Engineer: The target is a DUF3421 domain-containing protein from Aquibium oceanicum.

Target sequence: MLVSAVLAVGFPTAASAAEWVNGSYGSMPPPTITPNGGYEANGEPLFVCRASMNGGMHPGKIRNGFNGCNIGYGGREETVVSYQVFTGHGRWTTAQFGAIPQGMIQAGWEANGQPLGVCRAQWSDGVHPGKIRNGFSGCNIGYGGREITVNVYEVLTN

Starting minibinder: NDSDFSESDMDGFTPKLRFFVKMLLQMREQNGGKIDNEEVIEHFLKNLSKDDREKFLKVLKKLQ

Computed backbone of the complex, before any changes:
């Protein structure tokens, strides 16, 4: 990725779109750079985010009206008020029963360093972003205050 | 073979039905044109209303 020469001293500049944009307390990047990640039952769009928790970086979901990134962790749905929102590119690849398609984008990691990807799954009439890794039985989403695993899902791949 | 299944074939589908049908189409593509995972099909049917289930079954029959 890279980019162009700039000033009299000849430093090259790389022009690149940030893949993850910092946010806090519900803030969101402009919609023109924030790909849709799903939707609530009423059709309100959901977006992919990630947030730090106990030494790991965990994908989850955010939308207008949330106080932060909602992730599934420790059996619960947790809201983290300092996070990053996905503004990169990828495709949603269908998978099931813990399978992880080739090309999974590594969006995070467990505290021990094990990679986490982004997934999304249908639940309660919506489609909800969440996280997946080798060893999960499916897509792990936060919903209704709980961590929920759904066995038929899509994985964000490149 | 129904290589001509398209977005217009899903006109009037609820968002949930549309999402499941798009997943079904990708599963078929991933599996050499076959839809033979009964557990996944049961997952879709269990989560659909009666009306959407009827539409899903018609799609499933057409794609097999």
């Amino acid at each position: 990725m890279l980019v162009s020469a700039v000033l009299a001293v000849g430093f090259p500049t790389a022009a690149s779109a940030a893949e993850w944009v910092n946010g806090s307390y519900g803030s969101m990047p402009p919609p023109t750079i924030t790909p849709n990640g799903g939707y609530e039952a009423n059709g309100e769009p959901l977006f992919v985010c990630r947030a730090s928790m106990n030494g790991g970086m965990h994908p989850g979901k955010i939308r207008n009206g949330f106080n932060g990134c909602n992730i599934g962790y420790g059996g619960r749905e947790e809201t983290v008020v300092s996070y990053q929102v996905f503004t990169g590119h990828g495709r949603w690849t269908t998978a099931q029963f813990g399978a992880i398609p080739q090309g999974m984008i590594q969006a995070g990691w467990e505290a021990n360093g094990q990679p986490l990807g982004v997934c999304r799954a249908q639940w309660s009439d919506g489609v909800h972003p969440g996280k997946i890794r080798n060893g999960f039985s499916g897509c792990n989403i936060g919903y209704g205050g709980r961590e929920i695993t759904v066995n038929v899902y899509e994985v964000l791949t490149n | 073979n129904d290589s001509d299944f398209s977005e217009s074939d899903m006109d009037g589908f609820t968002p949930k039905l549309r999402f499941f049908v798009k997943m079904l189409l990708q599963m078929r593509e991933q599996n050499g044109g076959k839809i033979d995972n009964e557990e996944v099909i049961e997952h879709f049917l269990k989560n659909l209303s009666k009306d959407d289930r009827e539409k899903f079954l018609k799609v499933l029959k057409k794609l097999q």

Analyst: Every structure and every change in binding here is a prediction, not a measurement.

Engineer: For predicted binding, is the binder mutant M23→F an upgrade or a downgrade?

Analyst: A large downgrade. M23, in the binder's first helix, nestles against target strand residues T94, V152 and Y153. With phenylalanine there, no reliable bound arrangement emerges. Both side chains are hydrophobic, so I suspect shape: methionine can bend to fit where a rigid ring cannot.

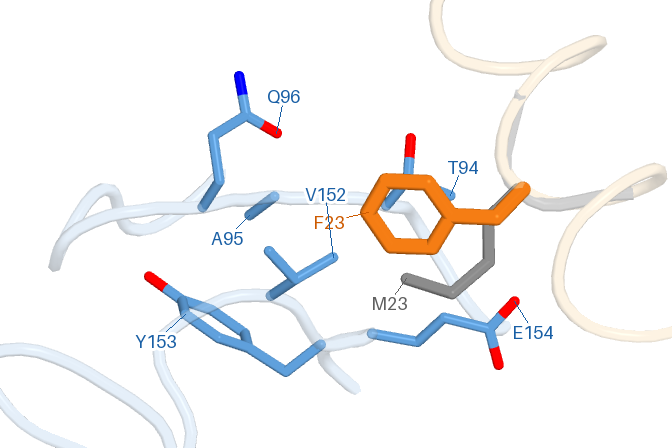
M23→F beside target T94, V152, Y153 and E154, with the old side chain gray, the new one orange and target residues blue. The close-ups each come from a single predicted structure, whose polar contacts are dashed; the text goes by what most predictions agree on, which may be fewer bonds.

Engineer: Should Q30→T be considered a gain-of-binding mutation?

Analyst: No, it is predicted to lose a great deal. Q30, further along the first helix, hydrogen-bonds to the backbone of target T94. Threonine is polar too, but probably too short to span that gap, and the mutant has no dependable placement on the target.

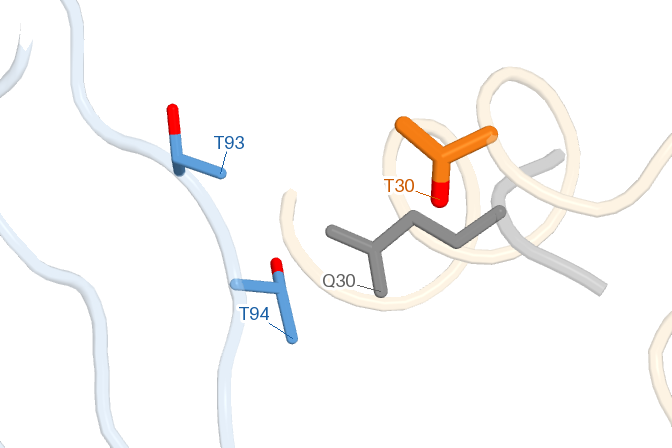
Q30→T with target T93 and T94.

Engineer: Is H43→W something I'd regret ordering, binding-wise?

Analyst: No, it improves predicted binding. H43, in the second helix, touches target V152, and tryptophan keeps that contact while extending to V150. Its broad ring plausibly covers more of this hydrophobic strand surface. The gain comes even though binder K16 loses its salt bridge to target D125. W43 is carried forward, making this mutant the incumbent.

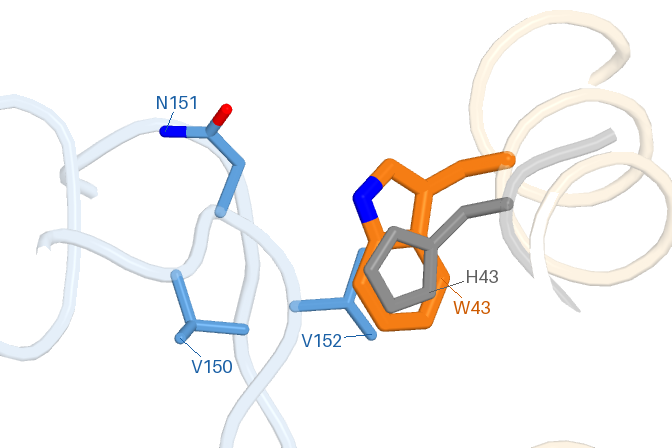
H43→W with target V150, N151 and V152.

Engineer: Is F19→V predicted to improve on the incumbent?

Analyst: No, it is a long step backward. The ring of F19, in the first helix, lies across target Q122, V127 and E154. The valine mutant's position on the target is uncertain, but so small a side chain would likely leave much of that surface uncovered.

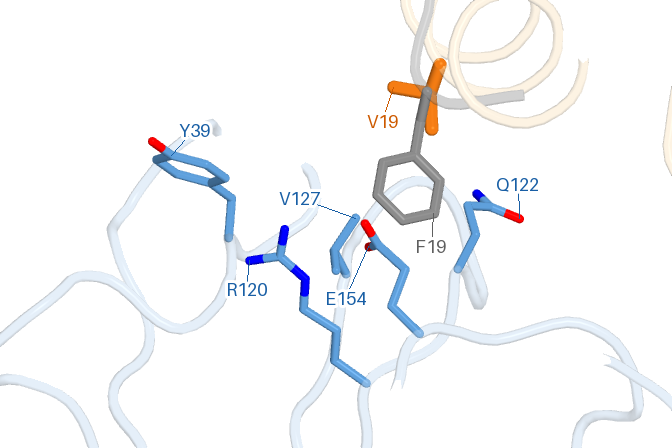
F19→V with target Y39, R120, Q122, V127 and E154.

Engineer: Following P15→K, how does the binder compare with the incumbent?

Analyst: It is predicted to bind far worse, with no trustworthy complex. P15 only grazes target Y39 in the incumbent, so the contacts don't explain this. Proline sits near the start of the first helix, where its constrained backbone may help set the local shape.

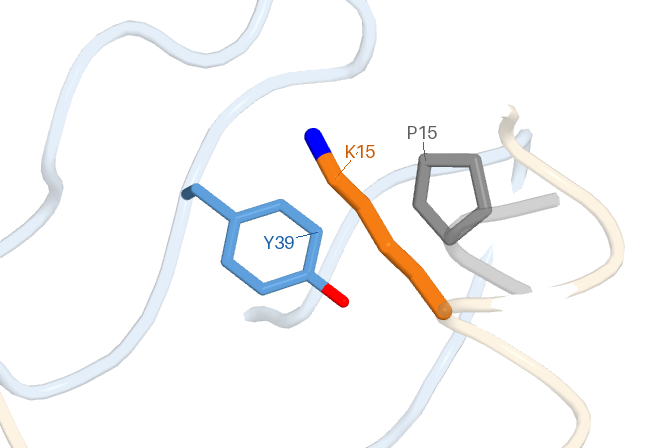
P15→K overlaid on the earlier design's pose, near target Y39.

Engineer: Explain what Q30→S does to binding.

Analyst: It severely impairs predicted binding. Like threonine, serine replaces the long amide that reaches the target's T94 backbone with a short hydroxyl side chain, and again no clear binding mode appears. Together they suggest that polarity without reach is insufficient here.

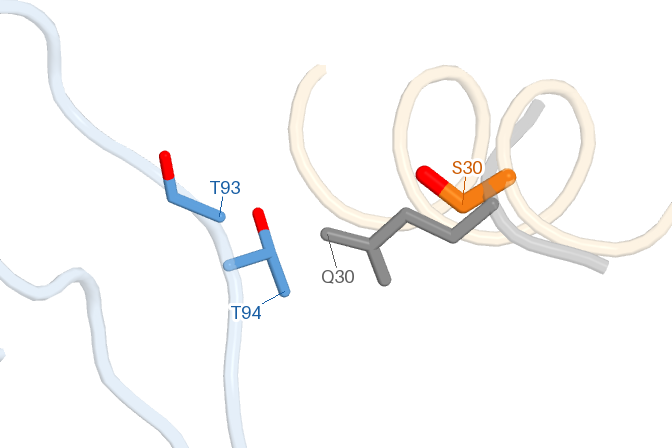
Q30→S with target T93 and T94.

Engineer: Is Q26→M an upgrade or a downgrade?

Analyst: A steep predicted downgrade. Q26, in the first helix, hydrogen-bonds to the backbone of target W92 and T94 while resting against T93 and T94. Methionine is similar in size but cannot replace the amide's hydrogen bonds, which may be why the mutant finds no convincing fit.

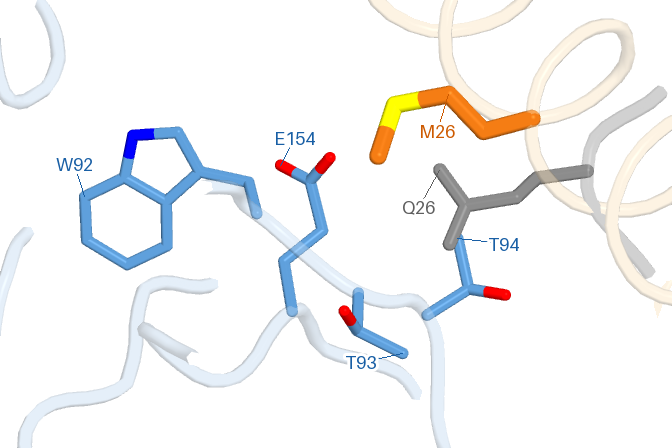
Q26→M with target W92, T93, T94 and E154.

Engineer: Does V40→I count as a gain-of-binding mutation?

Analyst: No, the predicted loss is large. V40, in the second helix, sits against target Q96 and the loop residue F97. Isoleucine adds just one carbon, yet the complex becomes unreliable. I infer that there is little spare room here.

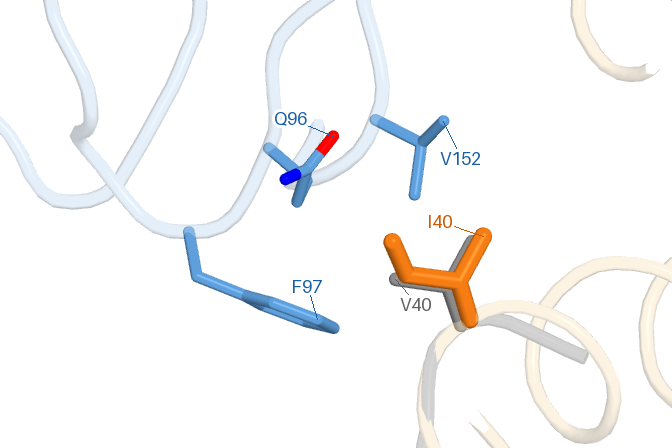
V40→I with target Q96, F97 and V152.

Engineer: Would I regret ordering E39→F?

Analyst: Probably; predicted binding gets much worse. Binder E39, in the second helix, leans on target F97. Pairing aromatic rings can be favorable, but this mutant has no well-defined bound position. A flexible, charged side chain may suit this spot better than a stiff hydrophobic ring.

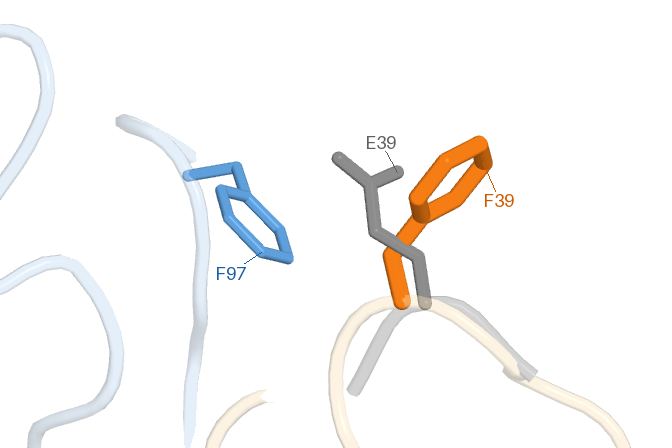
E39→F with target F97.

Engineer: Is V40→L predicted to be an improvement on the incumbent?

Analyst: No, a step backward, though smaller than with isoleucine. Leucine keeps the contact with target Q96 but trades F97 for V152. Binder Q26 also gains a hydrogen bond to target T94, without rescuing the mutant. Both larger replacements fare worse, which suggests that valine's compactness matters.

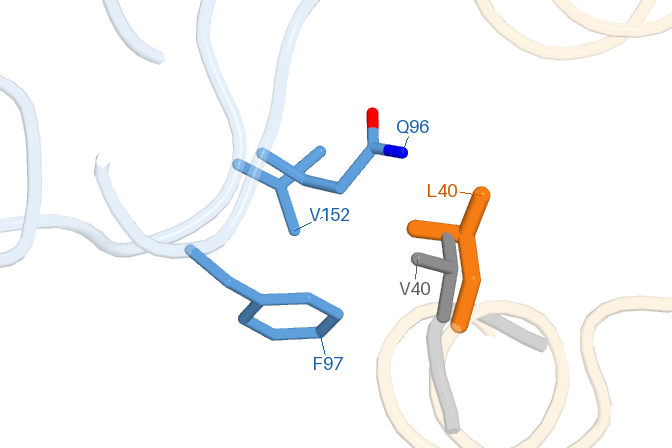
V40→L with target Q96, F97 and V152.

Engineer: After F20→L, how does binding compare with the incumbent's?

Analyst: It is expected to be much weaker. F20, in the first helix, rests against target Q122, and with leucine the binder cannot be placed with confidence. A flat aromatic face may suit that glutamine better than a branched chain does, or the ring may support the binder's own fold.

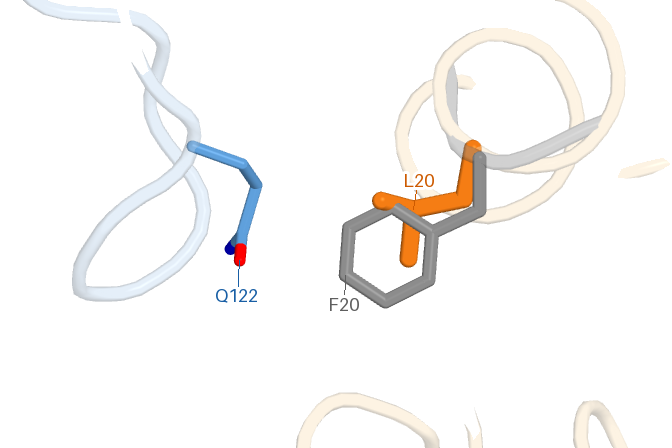
F20→L with target Q122.

Engineer: What does M27→I do to binding?

Analyst: It enhances predicted binding. Methionine and isoleucine both touch target T94 from this spot in the first helix, while neighboring binder Q26 gains a hydrogen bond to T94. The less flexible isoleucine may steady this region. The same bond appears with V40→L, so it does not guarantee a gain. I27 joins W43 in the incumbent.

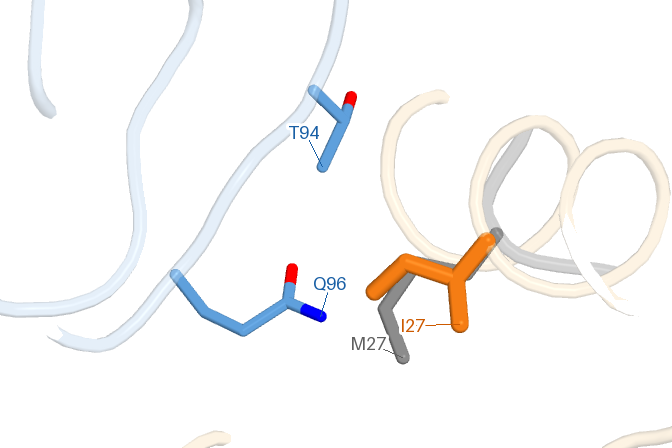
M27→I with target T94 and Q96.

Engineer: On this incumbent, is P15→K an upgrade or a downgrade?

Analyst: Again a large predicted downgrade. Proline still makes only glancing contact with target Y39, and the lysine mutant still lacks a credible bound arrangement. Having I27 does not make the mutation tolerable.

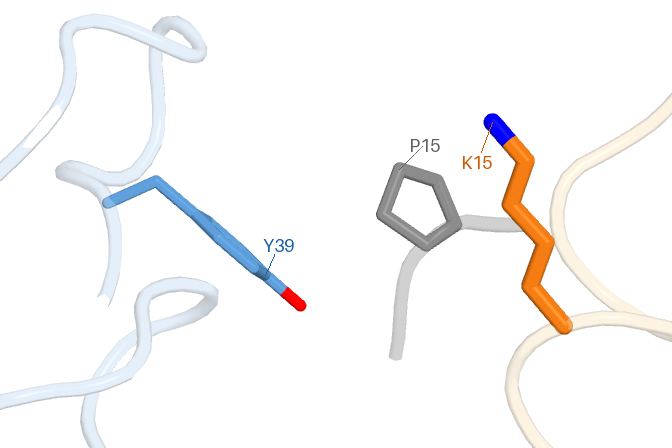
P15→K superimposed on the earlier design's pose, with target Y39.

Engineer: Should Q26→K be considered a gain-of-binding mutation?

Analyst: No, it loses heavily in the prediction, and its placement is uncertain. Q26 now has its added hydrogen bond to target T94 alongside those to the W92 and T94 backbone. An amide both donates and accepts hydrogen bonds, whereas lysine's tip only donates. Taken with the methionine result, this points to a need for the amide itself.

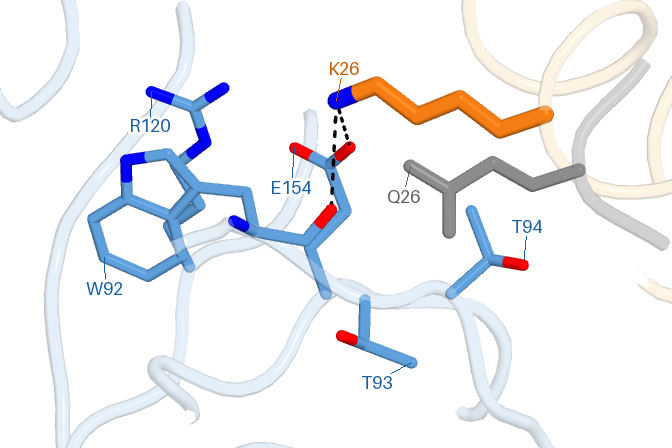
Q26→K with target W92, T93, T94, R120 and E154.

Engineer: Would I regret ordering E39→K together with S49→D?

Analyst: No, the pair improves predicted binding. Binder K39 touches target F97, as glutamate does, and remains flexible and charged, unlike phenylalanine. Position 49 lies in a binder loop and has no consistent target contact as either serine or aspartate. The contacts don't explain the gain, and neither mutation can be credited alone. Both enter the incumbent, alongside I27 and W43.

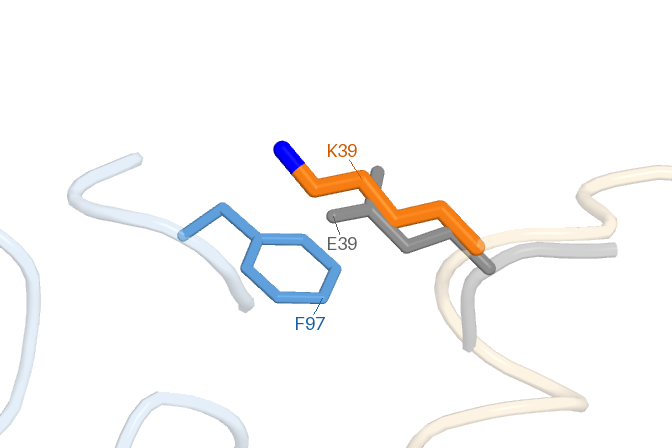
E39→K with target F97.

Engineer: Is P15→K combined with R28→Y predicted to improve on the incumbent?

Analyst: No, it falls far behind and gives no reliable complex. In the incumbent, P15 just brushes target Y39, and R28, in the first helix, makes no lasting target contact. P15→K does badly by itself on earlier designs, so this says little about tyrosine at 28.

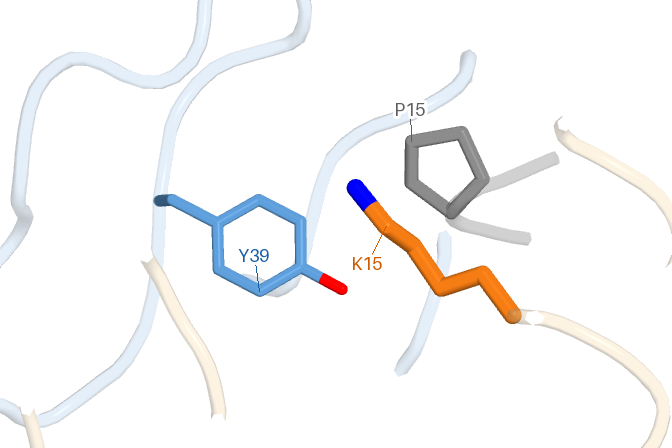
P15→K from the double mutant, laid onto the earlier design's pose near target Y39.

Engineer: With P15→K alone, how does the binder compare with this incumbent?

Analyst: It is predicted to bind far worse, again without a settled position, so the loss does not require R28→Y. The faint contact between proline and target Y39 offers little explanation. A backbone role for proline, or a poor fit for lysine, would be consistent with all these mutants.

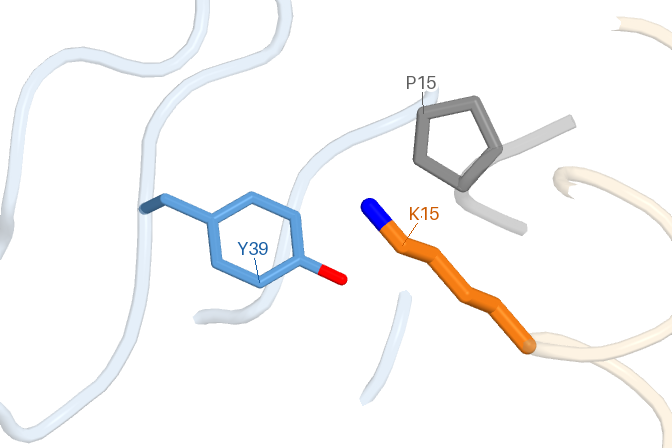
P15→K alone, overlaid on the earlier design's pose beside target Y39.

Engineer: Which design is best overall?

Analyst: The incumbent carrying M27→I, E39→K, H43→W and S49→D. Its predicted binding is far better than the starting design's, and its interface is modelled with confidence.

Final sequence: NDSDFSESDMDGFTPKLRFFVKMLLQIREQNGGKIDNEKVIEWFLKNLDKDDREKFLKVLKKLQ

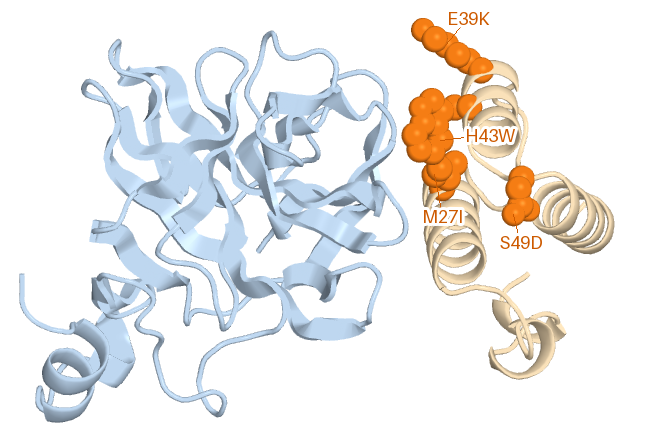
The final complex, with the target pale blue, the binder pale orange and side chains that differ from the start as orange spheres.

Engineer: What does this target want from a binder?

Analyst: The predictions favor a close fit to its strands, with hydrogen bonds to their backbone. In the binder's first helix, that means long amides at Q26, for target W92 and T94, and at Q30, for T94. They favor aromatic F19 and F20 around target Q122, flexible M23 against target T94, V152, Y153 and E154, and I27 beside T94.

In the second helix, they favor compact V40 against target Q96 and F97, and the broad ring of W43, which in the final design touches target F97, V150 and V152. Binder K39 with D49 is favored as a pair. Binder K16 and F44 touch target Q122 and V152 respectively, but neither is tested by mutation.

The predictions argue against shortening Q30, replacing the Q26 amide, shrinking F19 or F20, enlarging V40, or putting phenylalanine at binder position 23 or 39. They also consistently favor proline over lysine at 15, even though it hardly meets the target.